User: The target is a DUF1735 domain-containing protein, and the binder is a 67-residue minibinder.

Target: MKAIQYITLALCTLAAIAACKKSKYDFVRDNSTPTGVGSVPVSSNGLIDMATQKTLATSRTDATAYDASATFNTELQFFSESPVKEINLFNTVGAGAKEKYSTIAYQKAFSTIKRLDTLLVPYTLPTGASGTVIRLDYEILNQNNLNVIRTIYVKLK

Starting binder: NDEEEEEEDEQFLLMLALRLLKTGDAKNADEAVDFLKGVPGVEEIFTEDELREIVEFVMEFIAEQAQ

Predicted structure:
Amino acid sequence: MKAIQYITLALCTLAAIAACKKSKYDFVRDNSTPTGVGSVPVSSNGLIDMATQKTLATSRTDATAYDASATFNTELQFFSESPVKEINLFNTVGAGAKEKYSTIAYQKAFSTIKRLDTLLVPYTLPTGASGTVIRLDYEILNQNNLNVIRTIYVKLK
Amino acid sequence: NDEEEEEEDEQFLLMLALRLLKTGDAKNADEAVDFLKGVPGVEEIFTEDELREIVEFVMEFIAEQAQ
Repeated sequence: MKAIQYITLALCTLAAIAACKKSKYDFVRDNSTPTGVGSVPVSSNGLIDMATQKTLATSRTDATAYDASATFNTELQFFSESPVKEINLFNTVGAGAKEKYSTIAYQKAFSTIKRLDTLLVPYTLPTGASGTVIRLDYEILNQNNLNVIRTIYVKLK
Repeated sequence: NDEEEEEEDEQFLLMLALRLLKTGDAKNADEAVDFLKGVPGVEEIFTEDELREIVEFVMEFIAEQAQ
């Protein structure tokens, strides 16, 4: 009985590891070509910490609070083999509707140091109740209508 | 959402490493890791060892595609 349980657990563990590796492999394969990274844009964004002027990764921005009407920047880092059309920012204030906040027509902003496009996207917070959470969706949209969306959350003080 | 955000960050790094290695902007794993460390905020999420695992995975992928 115990030996069968150990063999079964080991097989389940090996299957889980293989599934995770297969999923990562499929992601890279599905988003790449023999000569490049494919037609879907790739992006990352980070909130610029007003105190340090350093960019925080998106996973570190969830609790960030700002005064009403304050303006902050998010640094978008992106690249695409296919032509980029525009960068869109959508905001969802509290329980409200998702609305387009801004659209920036793409202008090449390649960083020779980072070897990718960078763009500072400003957002000015609305007025509202302290603790209101705001969802910000940053979209890189290609001319072929393929896109990537990255989300950060901020809140009102 | 932390897990989802870390997955998105890993996916970005996978594709950046893929581009760097395929274009020759990074000539080897050490250079690719150095590029990834330069991505703002990345060292707050990933250790150098984890970045190297990402780069090595991509190198293995490239090698398999060449067969």

Where do they meet?

Model: The site spans the target's helix around Lys24 to Val28, the loop after it, strands bearing Val42, Phe79, Arg115 and Arg150, and a loop around Thr58. All structures and binding changes here are computed, not measured.

User: Would binder substitutions Lys22 to Arg and Phe35 to Tyr disrupt binding?

Model: No, predicted binding improves, making this the running best. Arg22, in the binder's first helix, keeps lysine's hydrogen bond to the target's Thr33 backbone, while Tyr35 loosens against target Arg115. These contacts don't readily explain the gain.

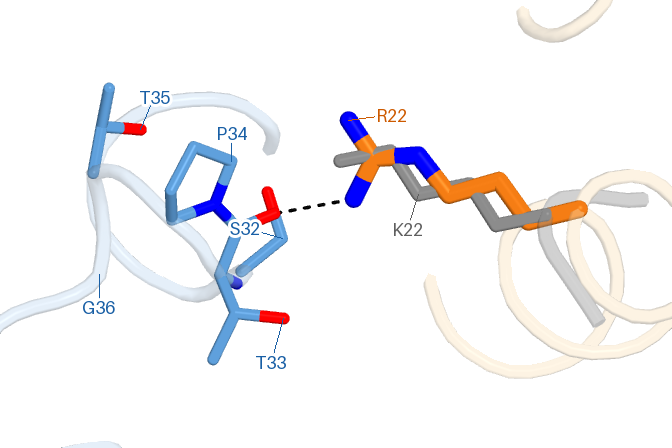
Lys22 to Arg near target Thr33, with the old side chain gray, the new orange and target residues blue. Dashes in these pictures mark polar contacts in a single prediction; only those that persist from model to model count as bonds in the text.

User: Would swapping in Asp9 to Ser and Arg22 to Met improve the running best?

Model: No, a predicted setback. Position 9 only grazes the target either way. Met22 rests against target Gly36 but cannot donate arginine's hydrogen bond, a likely cost.

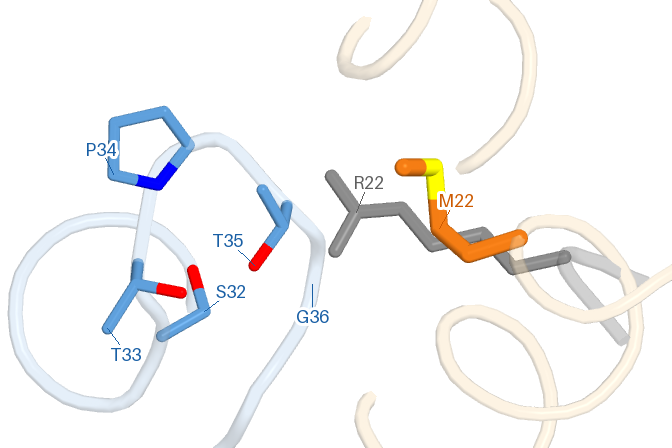
Arg22 to Met beside target Thr33 and Gly36.

User: Is the variant with Asn1 to Asp, Glu44 to Tyr and Phe61 to Tyr stronger or weaker?

Model: Stronger in the prediction, and it carries forward. Loop residue Glu44 only brushes target Thr55; Tyr44 hydrogen-bonds to that backbone and lies against target Leu56 and Ala57. Tyr61 keeps phenylalanine's partners. Tyr44 may explain the gain, but this step doesn't isolate it.

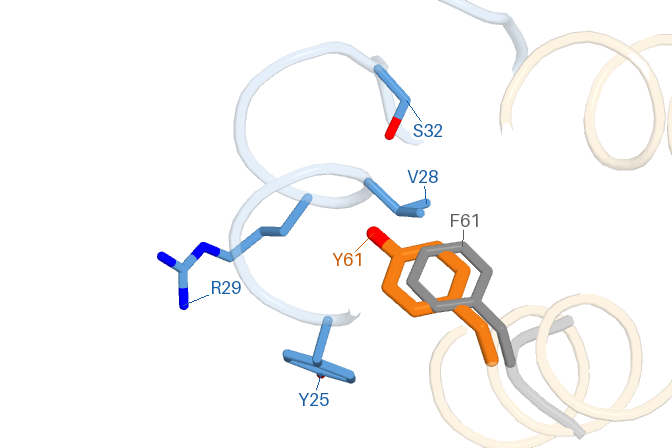
Phe61 to Tyr among target Tyr25, Val28 and Arg29.

User: Would Leu16 to Phe, Asn28 to Thr and Phe57 to Val disrupt binding?

Model: No, modelled binding is enhanced, and all are kept. Phe16 covers target Phe79 and Leu116, as leucine does. Third-helix Val57 retains target Lys24 and Tyr25 and adds Lys21, while binder position 28 stays off the interface. Better nonpolar fit is plausible.

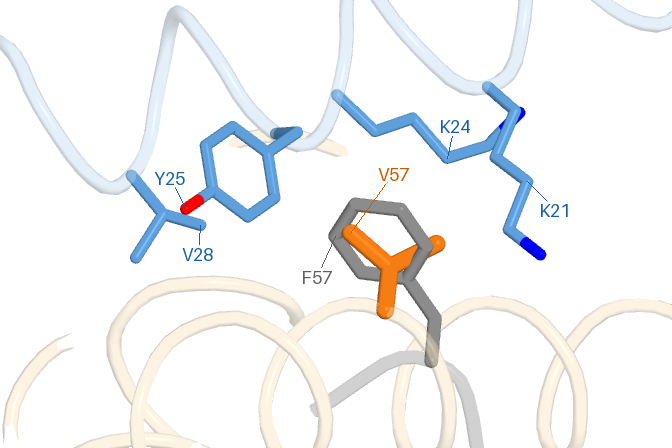
Phe57 to Val near target Lys21, Lys24 and Tyr25.

User: Would Phe16 to Pro, Arg19 to Leu and Val57 to Ser improve the running best?

Model: No, a large predicted setback, with no reliable placement of the binder. Proline probably distorts the first helix, and leucine cannot reproduce Arg19's hydrogen bond to the target's Arg115 backbone.

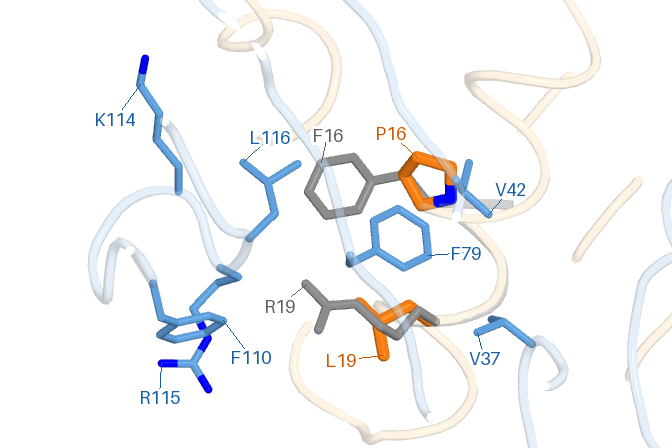
Arg19 to Leu and Phe16 to Pro, overlaid on the earlier pose, near target Phe79 and Arg115.

User: Do Asp2 to Glu, Phe12 to His and Val39 to Met make a stronger or weaker binder?

Model: Much weaker, as computed. Phe12 nestles against target Val42, Ser43, Ser44, Gln77 and Phe79. The smaller, polar histidine retains only Val42, and its new hydrogen bond to target Arg150 apparently cannot compensate. Met39 meets target Ser44; Glu2 makes no lasting contact.

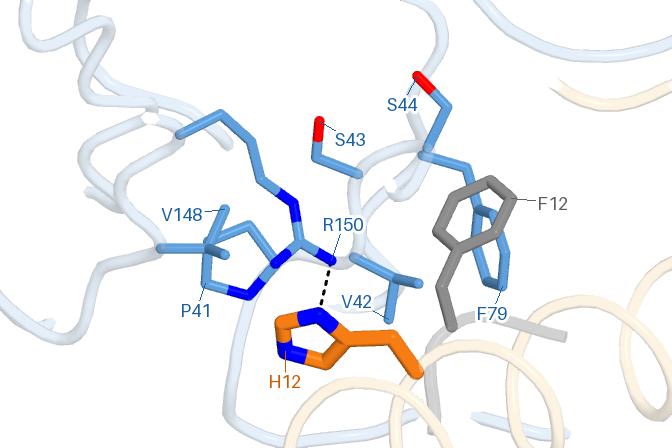
Phe12 to His near target Val42, Phe79 and Arg150.

User: Would Gly41 to Ala, Tyr61 to Asp and Glu64 to Ile disrupt binding?

Model: Yes, predicted binding suffers. Asp61 loses the ring's contacts with target Val28, Arg29 and Ser32, and Ile64 leaves target Tyr25, suggesting a loosened third helix. Ala41 only skims the surface.

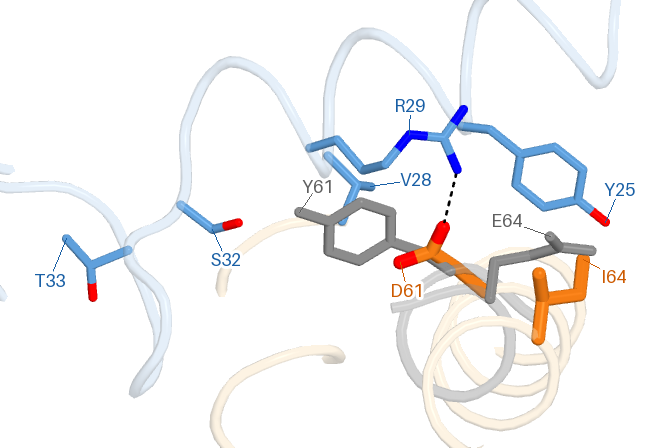
Tyr61 to Asp and Glu64 to Ile near target Tyr25 and Val28.

User: Would Glu8 to Gln, Asp9 to Glu and Gly41 to His be an improvement?

Model: No, a lateral change in the prediction, so the running best stands. Gln8 loses a salt bridge to target Arg150, while Glu9 keeps its own. New contacts, Glu9 with target Ser44 and His41 with target Thr55, may offset the loss.

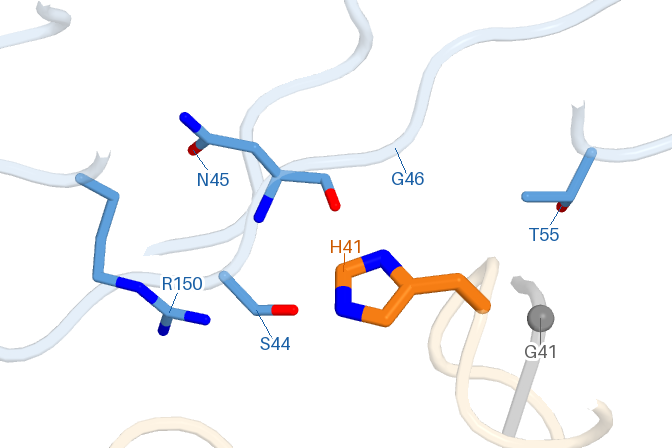
Gly41 to His near target Asn45 and Thr55.

User: Is the variant with Glu5 to Asp, Glu8 to Trp and Arg22 to Glu stronger or weaker?

Model: Far weaker, by prediction. In the running best, Arg22 donates hydrogen bonds to the target backbone at Thr33, Pro34 and Gly36; glutamate cannot, and disengages. Trp8 forfeits the salt bridge to target Arg150, and Asp5 loses its faint contacts.

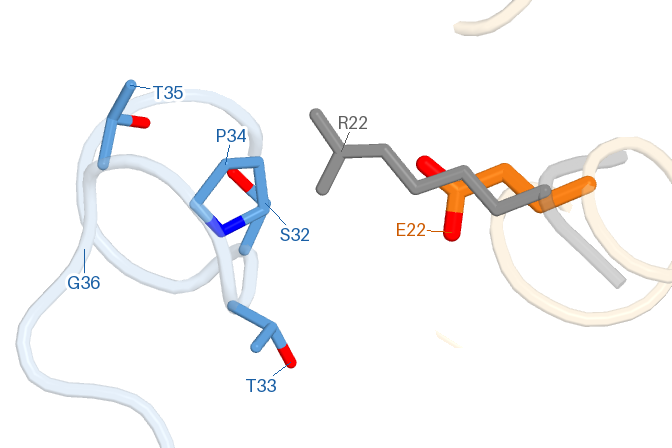
Arg22 to Glu beside target Thr33, Pro34 and Gly36.

User: Would Asp25 to Trp, Pro40 to Leu and Glu64 to Tyr disrupt binding?

Model: No, modelled binding looks undisturbed, though they aren't adopted. Trp25 trades a salt bridge with target Arg115 for added packing against Phe110 nearby. Leu40 reaches target Gly46 and Glu75, while Tyr64 eases off target Tyr25. Gains and losses may cancel.

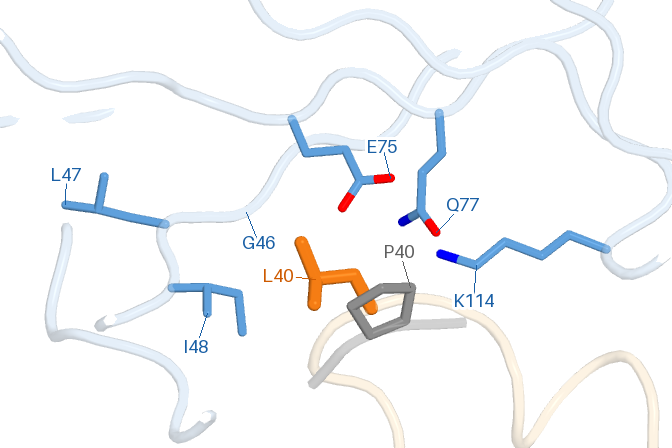
Pro40 to Leu near target Ile48, Glu75 and Gln77.

User: Would Phe12 to Tyr and Phe16 to Val improve the running best?

Model: No, a large computed setback. Tyr12 hydrogen-bonds to target Gln77 but loses target Phe79, and the shorter Val16 scarcely reaches target Phe79 or Leu116. Either could be undermining this hydrophobic patch.

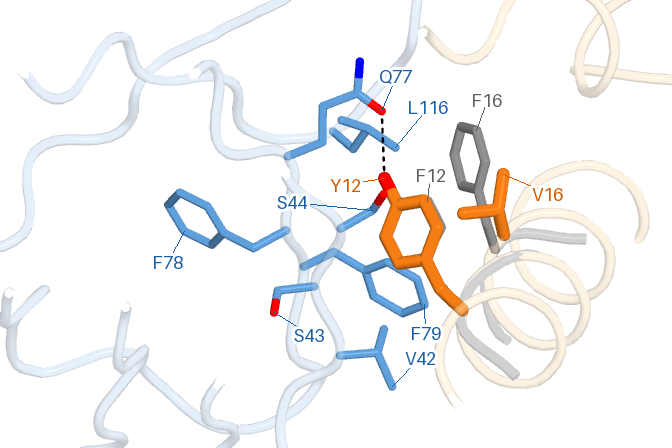
Phe12 to Tyr and Phe16 to Val near target Gln77, Phe79 and Leu116.

User: Do Glu5 to Gln and Glu60 to Gln make it stronger or weaker?

Model: Stronger, as predicted, and this becomes the running best. Both glutamates only graze the target, whereas Gln5 hydrogen-bonds to its Thr58 and Gln60 settles against its Tyr25. Binder Glu4 also gains a salt bridge to target Arg60. Neutral amides may be easier to bury here.

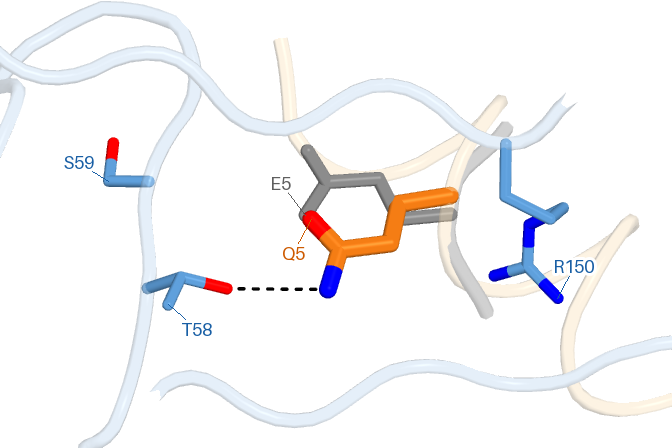
Glu5 to Gln near target Thr58, Ser59 and Arg150.

User: Would Gln11 to Val and Arg22 to Tyr disrupt binding?

Model: Yes, severely, in the prediction. Val11 still meets target Phe27, but Tyr22 merely leans on target Gly36. Losing arginine's hydrogen bonds to that loop again seems the likelier cause.

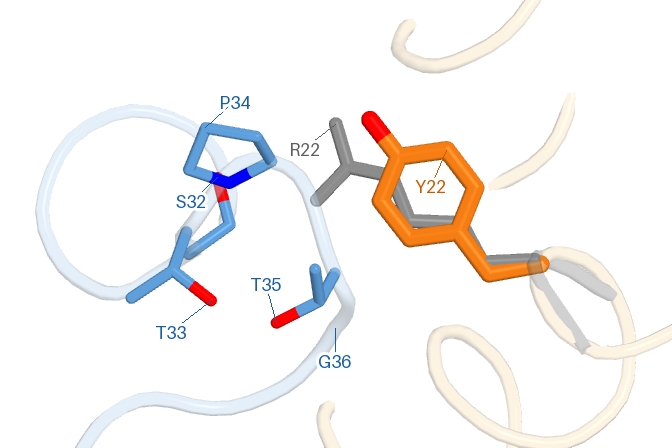
Arg22 to Tyr beside target Thr33 through Gly36.

User: Would swapping in Met15 to Tyr and Leu18 to Tyr help?

Model: No, a predicted setback. Both first-helix positions lose target Val37, and binder Arg19 loses its hydrogen bond to target Arg115. The rigid rings find other contacts but may be too bulky to seat the helix well.

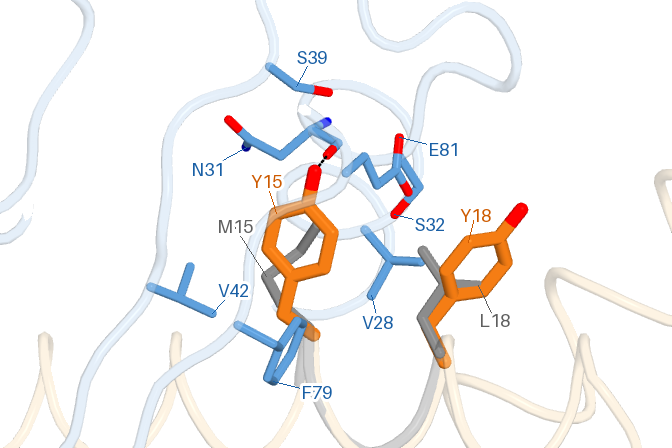
Met15 to Tyr and Leu18 to Tyr near target Val28, Val42 and Phe79.

User: Is the variant with Gln5 to Met, Leu13 to Met and Leu21 to Phe stronger or weaker?

Model: Weaker, as modelled. Met5 touches target Arg60 and Thr151 but gives up the hydrogen bond to target Thr58, and binder Glu4's salt bridge disappears. Positions 13 and 21 have no stable target contact, though indirect effects are possible.

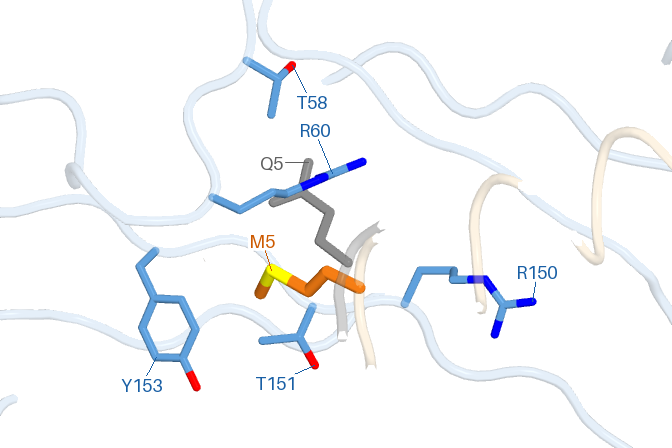
Gln5 to Met near target Thr58, Arg60 and Thr151.

User: Would Arg19 to Lys and Tyr44 to Leu disrupt binding?

Model: No, predicted binding is about unchanged, and the running best stays. Lys19 loses target Val37 but preserves contact with target Phe79 and the Arg115 backbone. Leu44 sheds tyrosine's hydrogen bond to target Thr55; a new one from binder Glu43 may compensate.

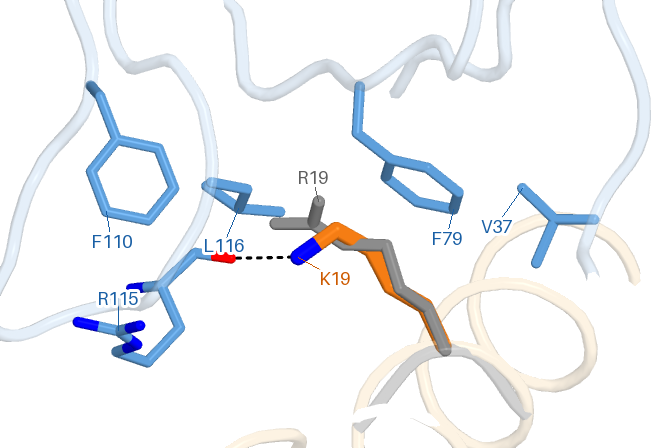
Arg19 to Lys near target Val37, Phe79 and Arg115.

User: Would Arg19 to Lys with Glu53 to Asp improve the running best?

Model: No, the computed change is lateral, and neither is kept. Lysine again supplies the hydrogen bond. The shorter Asp53 loses target Lys21 and the salt bridge to target Lys24, suggesting these contribute little.

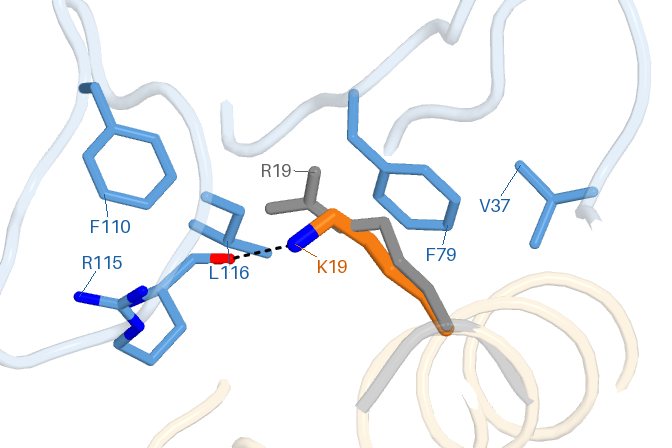
Arg19 to Lys beside target Phe79, Arg115 and Leu116.

User: Which design is best overall, and what does this target want?

Model: The design from the Glu5 to Gln and Glu60 to Gln step, predicted to bind far better than the start. It also carries Asp1, Phe16, Arg22, Thr28, Tyr35, Tyr44, Val57 and Tyr61.

Final binder: DDEEQEEEDEQFLLMFALRLLRTGDAKTADEAVDYLKGVPGVEYIFTEDELREIVEVVMQYIAEQAQ

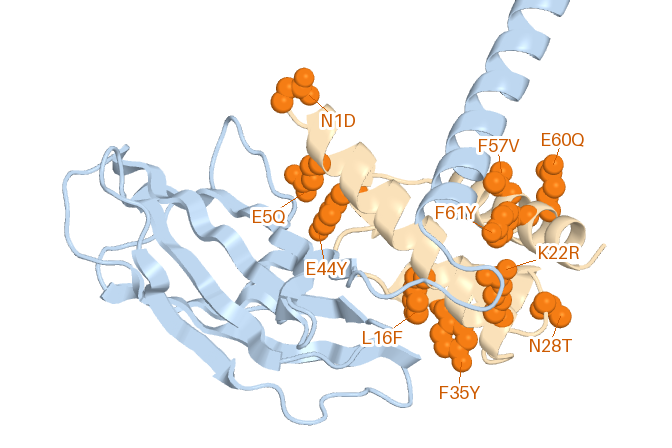
The final complex, target pale blue and binder pale orange, with side chains changed from the start as orange spheres.

The predictions favor a nonpolar face on the binder's first helix: Phe12 and Phe16 against target Phe79, with the nonaromatic Met15 and Leu18 against target Val37. Around it they favor hydrogen-bond donors: Arg22 for the target's Thr33 to Gly36 backbone, Arg or Lys at 19 for the target's Arg115 backbone, and Gln5 for target Thr58. On the third helix, Val57 and an aromatic residue at 61 cover the target helix around Tyr25. Acidic side chains near the binder's start complement target Arg60 and Arg150, while binder positions 25, 40 and 53 appear more forgiving.

Because the substitutions come in groups, individual roles remain inferences. Still, the predictions argue against proline within the first helix, polar rings at 12, a small side chain at 16, tyrosines at 15 and 18, aspartate at 61, and replacements for Arg22 that give up its hydrogen bonds.